Biochemist: The target is an oxidoreductase molybdopterin-binding domain-containing protein from Xanthomonadaceae, and the binder is a 94-residue minibinder.

Target: MRMSWLFCGLLVAAGAVHAKEAPPANLLDPARIATLPRQQARMDVHGHPLQCEGVSLAALLRASGAMPATPLRGADLAKMVRIKARDGYQVAFSLGELDDTLGAREVLLSDRCDGQPLPAEDGPWRLLVPADHRAARAARQVERIEVGP

Starting design: GKEEEALRLAEFLSKEIGKEYAKKMGISFEDARELALNLMLTMTLAKFGGGKVSKEEYEKALAELAKIMDRVHRYVSDETLEAYERFIELVKLQ

Predicted structure:
């Protein structure tokens, strides 16, 4: 009786080649976001009061393992989160800015504003940063969230 | 006075915002400028015009102007951003 063993070796080798180079992890994960508490925030966006619902950015970073529990200490004080929008717009926050014992800056990752889902030109996700004096970091059409030095 | 300042800012802002909005939306400069100007004139009339423009009309104009600014704010000059903030302060209803 002869057994064909030639098929097993080829499948293993093919699978390994495509995993060698990857961009930084994208923490914008809808499944993880769905497990987080929903919050509301208000922000003056170019003079218009906007009221939105979503999840805390800090909560998402902690649930992803990218930000340790408060208080932030050591090497993590030198880290920041970068937000990348679909059209290439980028904004950033230090982890210290987000930590409750340091900057305590509220940042909401929102998918609903003024009682409605975000329209396509703003969504599916945008940021609100209520304490910012200008809406420059309230990025629309968020596509990637990455933590690094 | 404050109304005259608001009108001067509206004229300046309509040009600066209209240039960038026209590029972003693929529409003519004249159409983008006129749109932005009409929104700001509506808000100015609501503030200073003795009831000729309702609060609802003001809020709709502000929401539309804010949408335009949300798309262009990173492309306009610091002078334009300061002028925008001053305009909003002048015409804010209380």
């Amino acid at each position: 009786m002869r057994m064909s063993w030639l098929f097993c070796g080829l499948l293993v080798a093919a699978g390994a080649v495509h995993a060698k180079e990857a961009p930084p992890a994208n923490l914008l994960d809808p499944a993880r976001i769905a497990t987080l508490p929903r919050q509301q925030a208000r922000m003056d966006v170019h003079g218009h009061p906007l009221q939105c619902e979503g999840v805390s950015l800090a909560a998402l970073l902690r649930a992803s393992g990218a930000m340790p529990a408060t208080p932030l200490r050591g090497a993590d004080l030198a880290k920041m989160v970068r937000i990348k929008a679909r059209d290439g717009y980028q904004v950033a926050f230090s982890l210290g800015e987000l930590d409750d014992t340091l900057g305590a800056r509220e940042v909401l990752l929102s998918d609903r504003c003024d009682g409605q889902p975000l329209p396509a030109e703003d969504g599916p996700w945008r940021l609100l940063v209520p304490a910012d004096h200008r809406a420059a970091r309230a990025a629309r059409q968020v596509e990637r969230i990455e933590v690094g030095p | 006075g404050k109304e005259e300042e608001a009108l001067r800012l509206a004229e300046f802002l309509s040009k600066e915002i209209g240039k960038e909005y026209a590029k972003k939306m693929g529409i003519s400069f004249e159409d983008a400028r006129e749109l932005a100007l009409n929104l700001m004139l509506t808000m100015t009339l609501a503030k200073f015009g003795g009831g000729k423009v309702s609060k609802e009309e003001y809020e709709k104009a502000l929401a539309e102007l804010a949408k335009i600014m949300d798309r262009v704010h990173r492309y306009v000059s610091d002078e334009t951003l300061e002028a925008y903030e001053r305009f909003i302060e002048l015409v804010k209803l209380q």

How does the binder sit?

Structural biologist: Mainly on its third helix. Leu62, Ala63, Ala66, Met69 and His73 lie along the target's His46 to His48 stretch, while Asp70, Arg71 and Arg74 form salt bridges nearby. Tyr84, on the fourth helix, also meets target His46. All structures and binding outcomes here are computed, with nothing measured experimentally.

Biochemist: With arginine in place of Leu62, does the binder hold on any differently?

Structural biologist: Yes, its predicted hold weakens. Leucine rests against target Gly47 and His48, where a long, charged side chain may fit poorly. The variant has no reliable pose, so we keep the starting design.

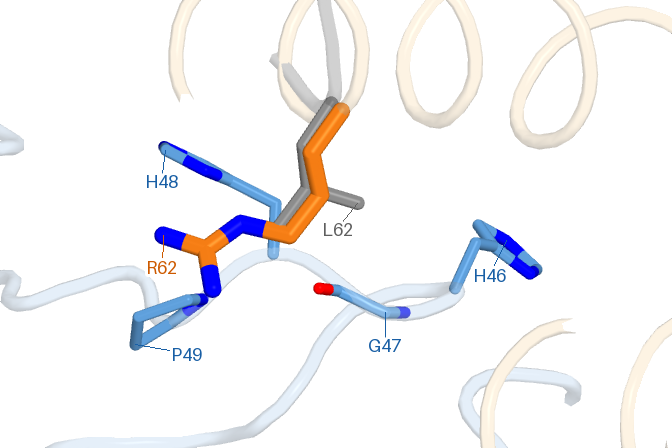
Arginine (orange) in place of binder Leu62 (gray), with target His46, Gly47, His48 and Pro49 in blue. Each close-up shows one of several predicted models, with close polar atoms joined by dashes; the text goes by what most predictions agree on, which may be fewer bonds.

Biochemist: Is glycine in place of Asp70, with valine in place of Glu85, likely to harm binding?

Structural biologist: Yes, harm is predicted. Asp70 hydrogen-bonds to target His46 and pairs with target Arg126 and Arg140, while Glu85 touches target Arg134. Glycine removes the carboxylate and may loosen the helix, but the pose is uncertain and either mutation could contribute.

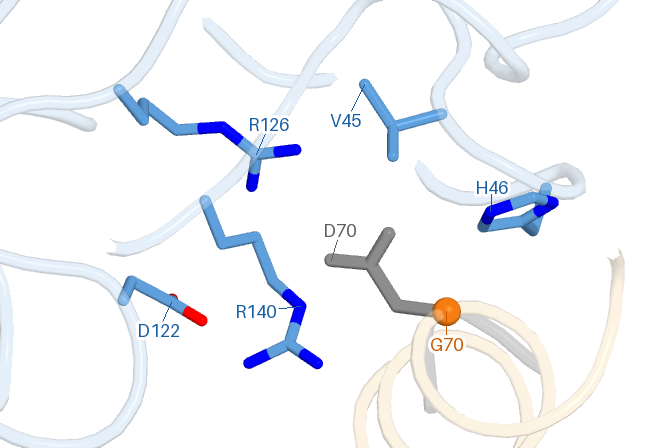
Glycine in place of binder Asp70, near target His46, Arg126 and Arg140.

Biochemist: Would ordering lysine in place of Met25, with aspartate in place of Glu85, give me a better binder?

Structural biologist: Yes, a better one by prediction. Met25 has no consistent partner, whereas lysine forms a salt bridge with target Glu121. The shorter Asp85 loses touch with target Arg134. The new charge pair plausibly helps, though it isn't tested alone. This becomes the working design.

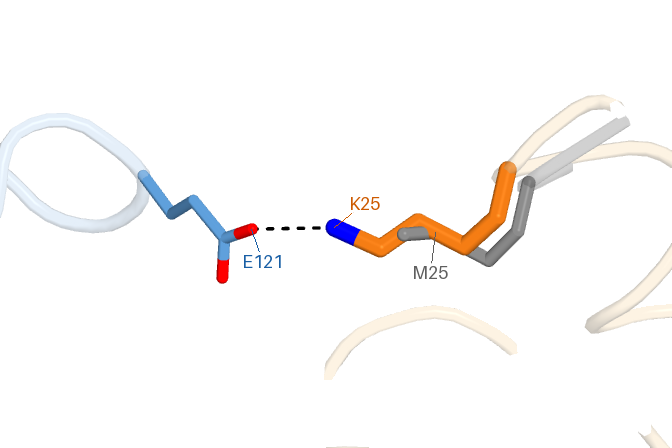
Lysine in place of binder Met25, with target Glu121.

Biochemist: True or false: tyrosine in place of Arg71, with glutamate in place of Leu81, strengthens binding.

Structural biologist: False; predicted binding weakens. Arg71 pairs with target Glu121 and Asp122. Tyrosine hydrogen-bonds to that glutamate and rests against it and target Arg140, but carries no charge, and binder Asp70 stops packing against Arg140. Glu81 gains a salt bridge to target Arg134, apparently without making up the difference.

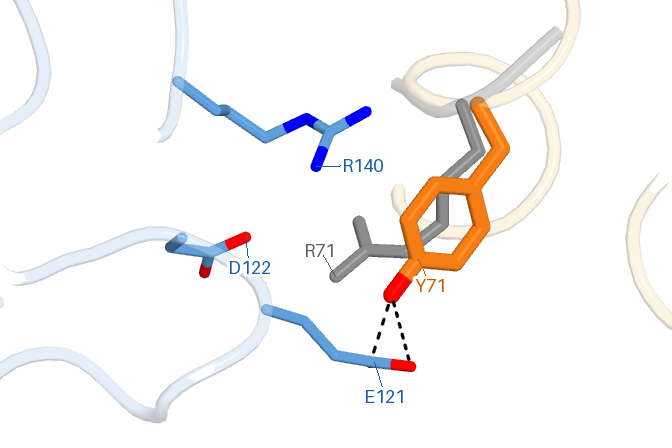
Tyrosine in place of binder Arg71, near target Glu121, Asp122 and Arg140.

Biochemist: Is glutamate in place of Lys25, with lysine in place of Met69, an improvement on the working design?

Structural biologist: No, it's a large predicted step backward, with no dependable pose. Glutamate could repel target Glu121, the former partner of Lys25, while lysine puts a charge where nonpolar methionine lies against target His46.

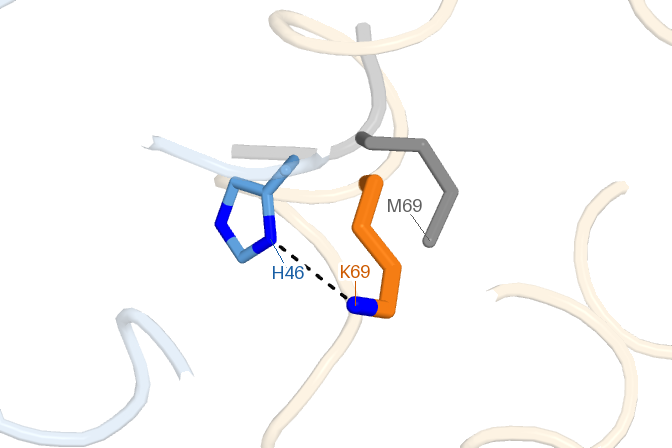
Lysine in place of binder Met69, beside target His46.

Biochemist: Would serine in place of Met69, with lysine in place of Arg71, leave binding unaffected?

Structural biologist: No, computed binding drops sharply, and the binder's placement is unclear. Serine is probably too short to cover target His46 as methionine does. Lysine stays positive but may not span target Glu121 and Asp122 like arginine.

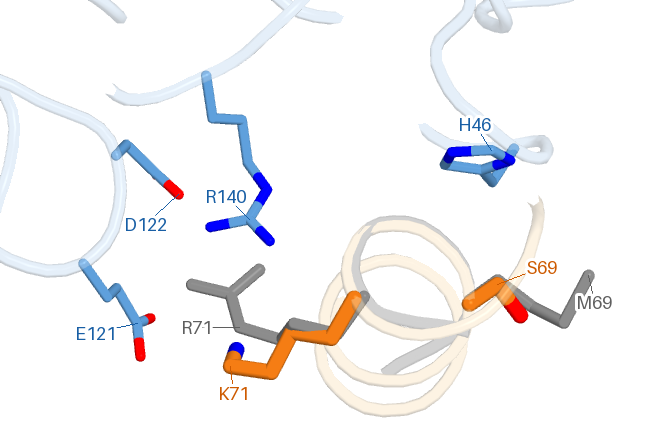
Serine in place of binder Met69 and lysine in place of Arg71, with target His46, Glu121, Asp122 and Arg140.

Biochemist: If we combine lysine in place of Arg71 with valine in place of Ile88, does the hold change?

Structural biologist: Yes, the modelled hold loosens. Lysine keeps the salt bridge to target Glu121 but loses the one to Asp122, suggesting that arginine's broad guanidinium group suits this acidic pair. Binder residue 88 only grazes target His46 and Gly47 either way, though its mutation could still matter.

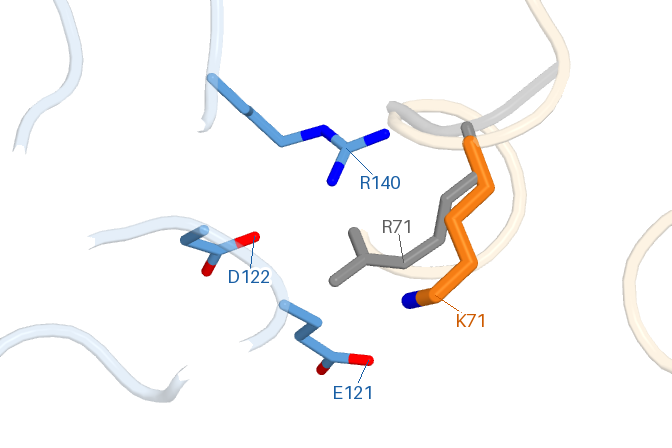
Lysine in place of binder Arg71, near target Glu121, Asp122 and Arg140.

Biochemist: Is serine in place of Asp70 likely to be harmful?

Structural biologist: Yes, it's predicted to be very harmful. No trustworthy pose emerges, but this mutation stands alone. A short, neutral hydroxyl presumably cannot replace a carboxylate that hydrogen-bonds to target His46 while balancing target Arg126 and Arg140.

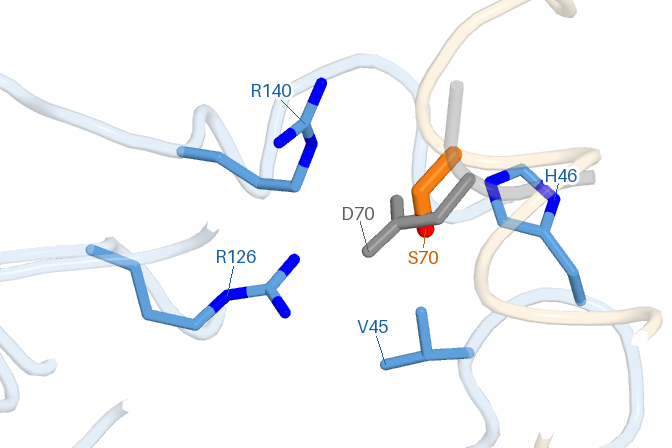
Serine in place of binder Asp70, near target Val45, His46, Arg126 and Arg140.

Biochemist: Would I get a better binder by ordering valine in place of Arg74 and asparagine in place of Tyr84?

Structural biologist: No, a much worse one is expected. Arg74 pairs with target Asp87 and lies against target Tyr89, while Tyr84 touches target His46 and hydrogen-bonds to its backbone. Both replacements probably fall short of those partners, although the new pose is unresolved.

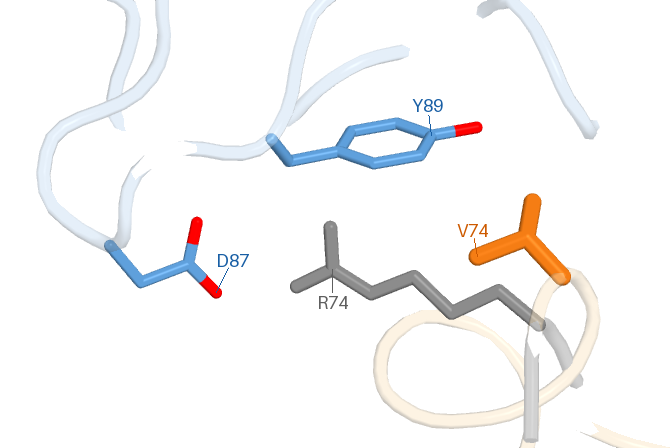
Valine in place of binder Arg74, with target Asp87 and Tyr89.

Biochemist: True or false: lysine in place of Tyr75 strengthens binding.

Structural biologist: True, predicted binding improves. Neither side chain consistently touches the target, and binder Asp70 even loses its packing against target Arg140, so the contacts don't explain the gain. Lys75 joins the working design.

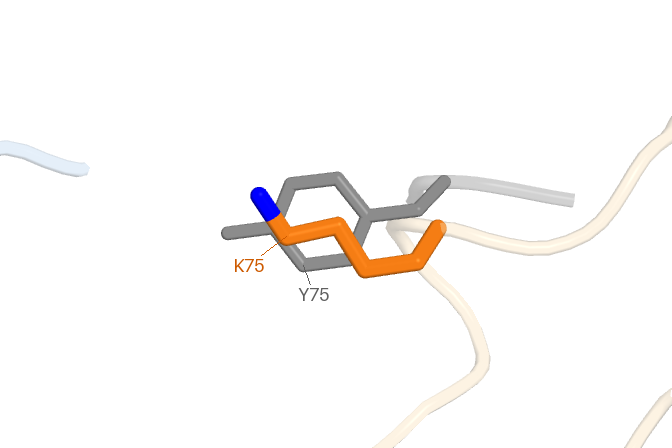
Lysine in place of binder Tyr75, with no target residue close enough to draw.

Biochemist: Is phenylalanine in place of Arg74 an improvement?

Structural biologist: No, it's a major computed setback. The ring still meets target Tyr89, but the salt bridge to target Asp87 goes. Binder Lys24 picks up that aspartate, and binder Asp70 and His73 gain packing against target Arg140 and Ala136, respectively. Apparently none of this replaces the positive charge at 74.

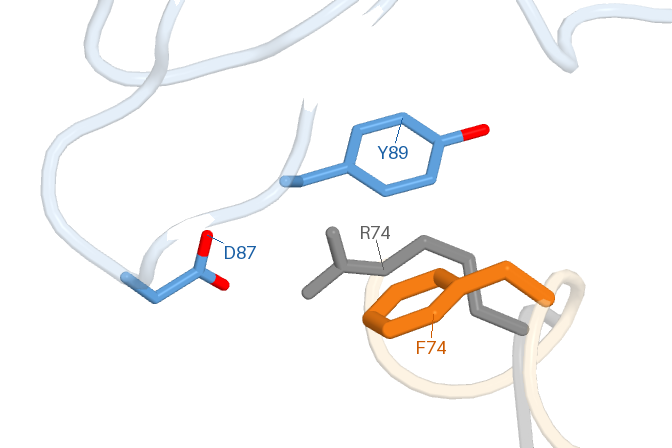
Phenylalanine in place of binder Arg74, with target Asp87 and Tyr89.

Biochemist: Is it true that lysine in place of Leu35, with arginine in place of Glu82, leaves binding unaffected?

Structural biologist: No, binding is predicted to rise. Neither position has a lasting target contact before or after. The binder becomes more positive, which might act indirectly, but the contacts offer no explanation. Both mutations enter the working design.

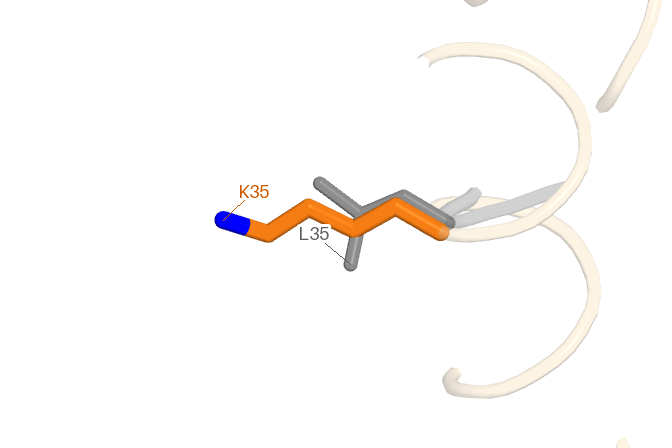
Lysine in place of binder Leu35, with no target residue near enough to show.

Biochemist: With aspartate in place of Arg71 and glutamate in place of Tyr84, does it hold on differently?

Structural biologist: Yes, the predicted hold is far weaker, with no convincing pose. Aspartate would bring negative charge toward target Glu121 and Asp122, arginine's former partners. Glutamate removes the ring and hydroxyl that Tyr84 offers target His46.

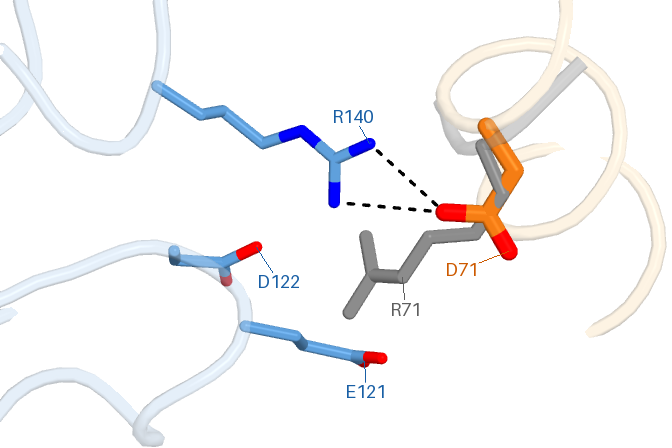
Aspartate in place of binder Arg71, near target Glu121, Asp122 and Arg140.

Biochemist: Is isoleucine in place of Lys24, with tyrosine in place of Leu81, likely to hurt?

Structural biologist: Yes, modelled binding suffers. Isoleucine removes a positive charge near target Arg140 and finds no steady partner, while tyrosine adds packing against target Arg134. Both changes look helpful, so these contacts don't account for the loss.

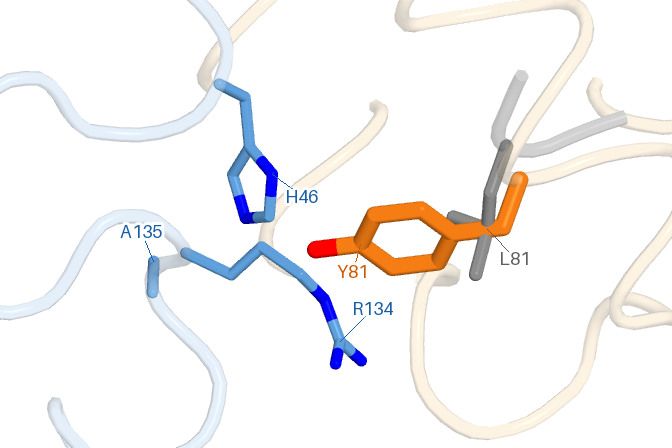
Tyrosine in place of binder Leu81, near target His46, Arg134 and Ala135.

Biochemist: Would ordering glycine in place of Ala63, with lysine in place of Ile88, give me a better binder?

Structural biologist: No, a far worse one by prediction. Alanine sits against target His48, which glycine only brushes, and residue 88 still just skims target His46 and Gly47. Binder Leu62 also loses contact with His48, and Asp70 loses its hydrogen bond to His46. Either mutation might disturb how the third helix sits.

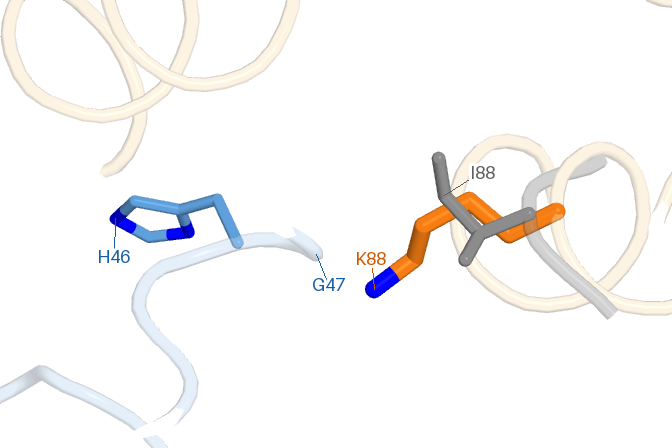
Lysine in place of binder Ile88, near target His46 and Gly47.

Biochemist: True or false: methionine in place of Leu62, with glutamine in place of Arg74, strengthens binding.

Structural biologist: False; computed binding is much weaker. Methionine preserves the packing against target Gly47 and His48. Glutamine still meets target Tyr89 but trades the salt bridge with target Asp87 for a hydrogen bond. Binder Lys24 pairs with that aspartate, and binder Asp70 gains packing and a backbone hydrogen bond with target Arg140. Losing the charge at 74 again looks costly, though methionine may contribute.

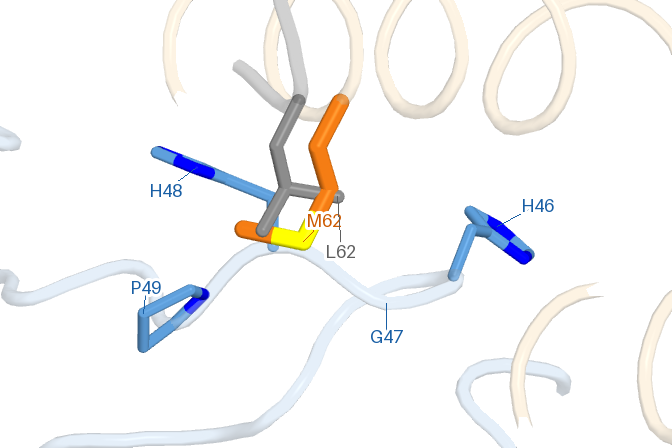
Methionine in place of binder Leu62, near target His46, Gly47, His48 and Pro49.

Biochemist: Which design comes out best?

Structural biologist: The one carrying Lys25, Lys35, Lys75, Arg82 and Asp85. It is predicted to bind far better than the start, with a confidently modelled interface.

Final design: GKEEEALRLAEFLSKEIGKEYAKKKGISFEDAREKALNLMLTMTLAKFGGGKVSKEEYEKALAELAKIMDRVHRKVSDETLRAYDRFIELVKLQ

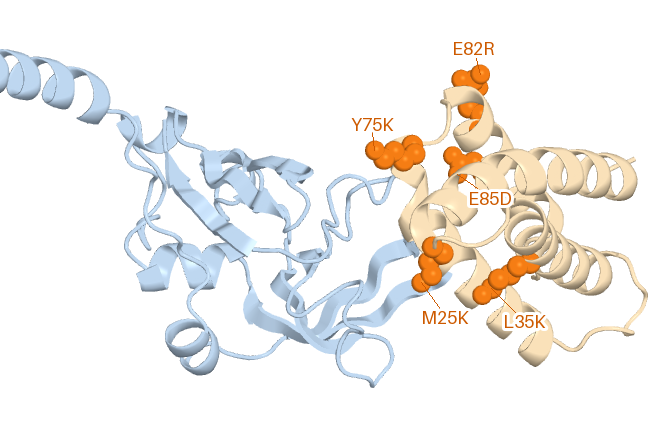
The whole final complex, with the target pale blue, the binder pale orange and side chains that differ from the start as orange spheres.

Biochemist: So what does this target want from a binder?

Structural biologist: The predictions favor matched charges along the third helix. The clearest cases are aspartate at 70, facing target His46, Arg126 and Arg140, and arginine at 74, facing target Asp87 and Tyr89. Paired mutations also support arginine at 71 for target Glu121 and Asp122, and lysine at 25 for that same glutamate.

Around the target's His46 to His48 stretch, they favor uncharged packing from binder Leu62, Ala63, Met69 and Tyr84, though only Leu62 is changed alone. Away from the contacts, they favor lysine at 75, and lysine at 35 together with arginine at 82, for unclear reasons.

They argue against charging or shrinking the packing residues, neutralizing positions 70 or 74, and pointing acids at the target's acidic loop. New contacts with target Arg134 appear only in variants predicted to bind worse, so an added contact is not enough reason to keep a mutation.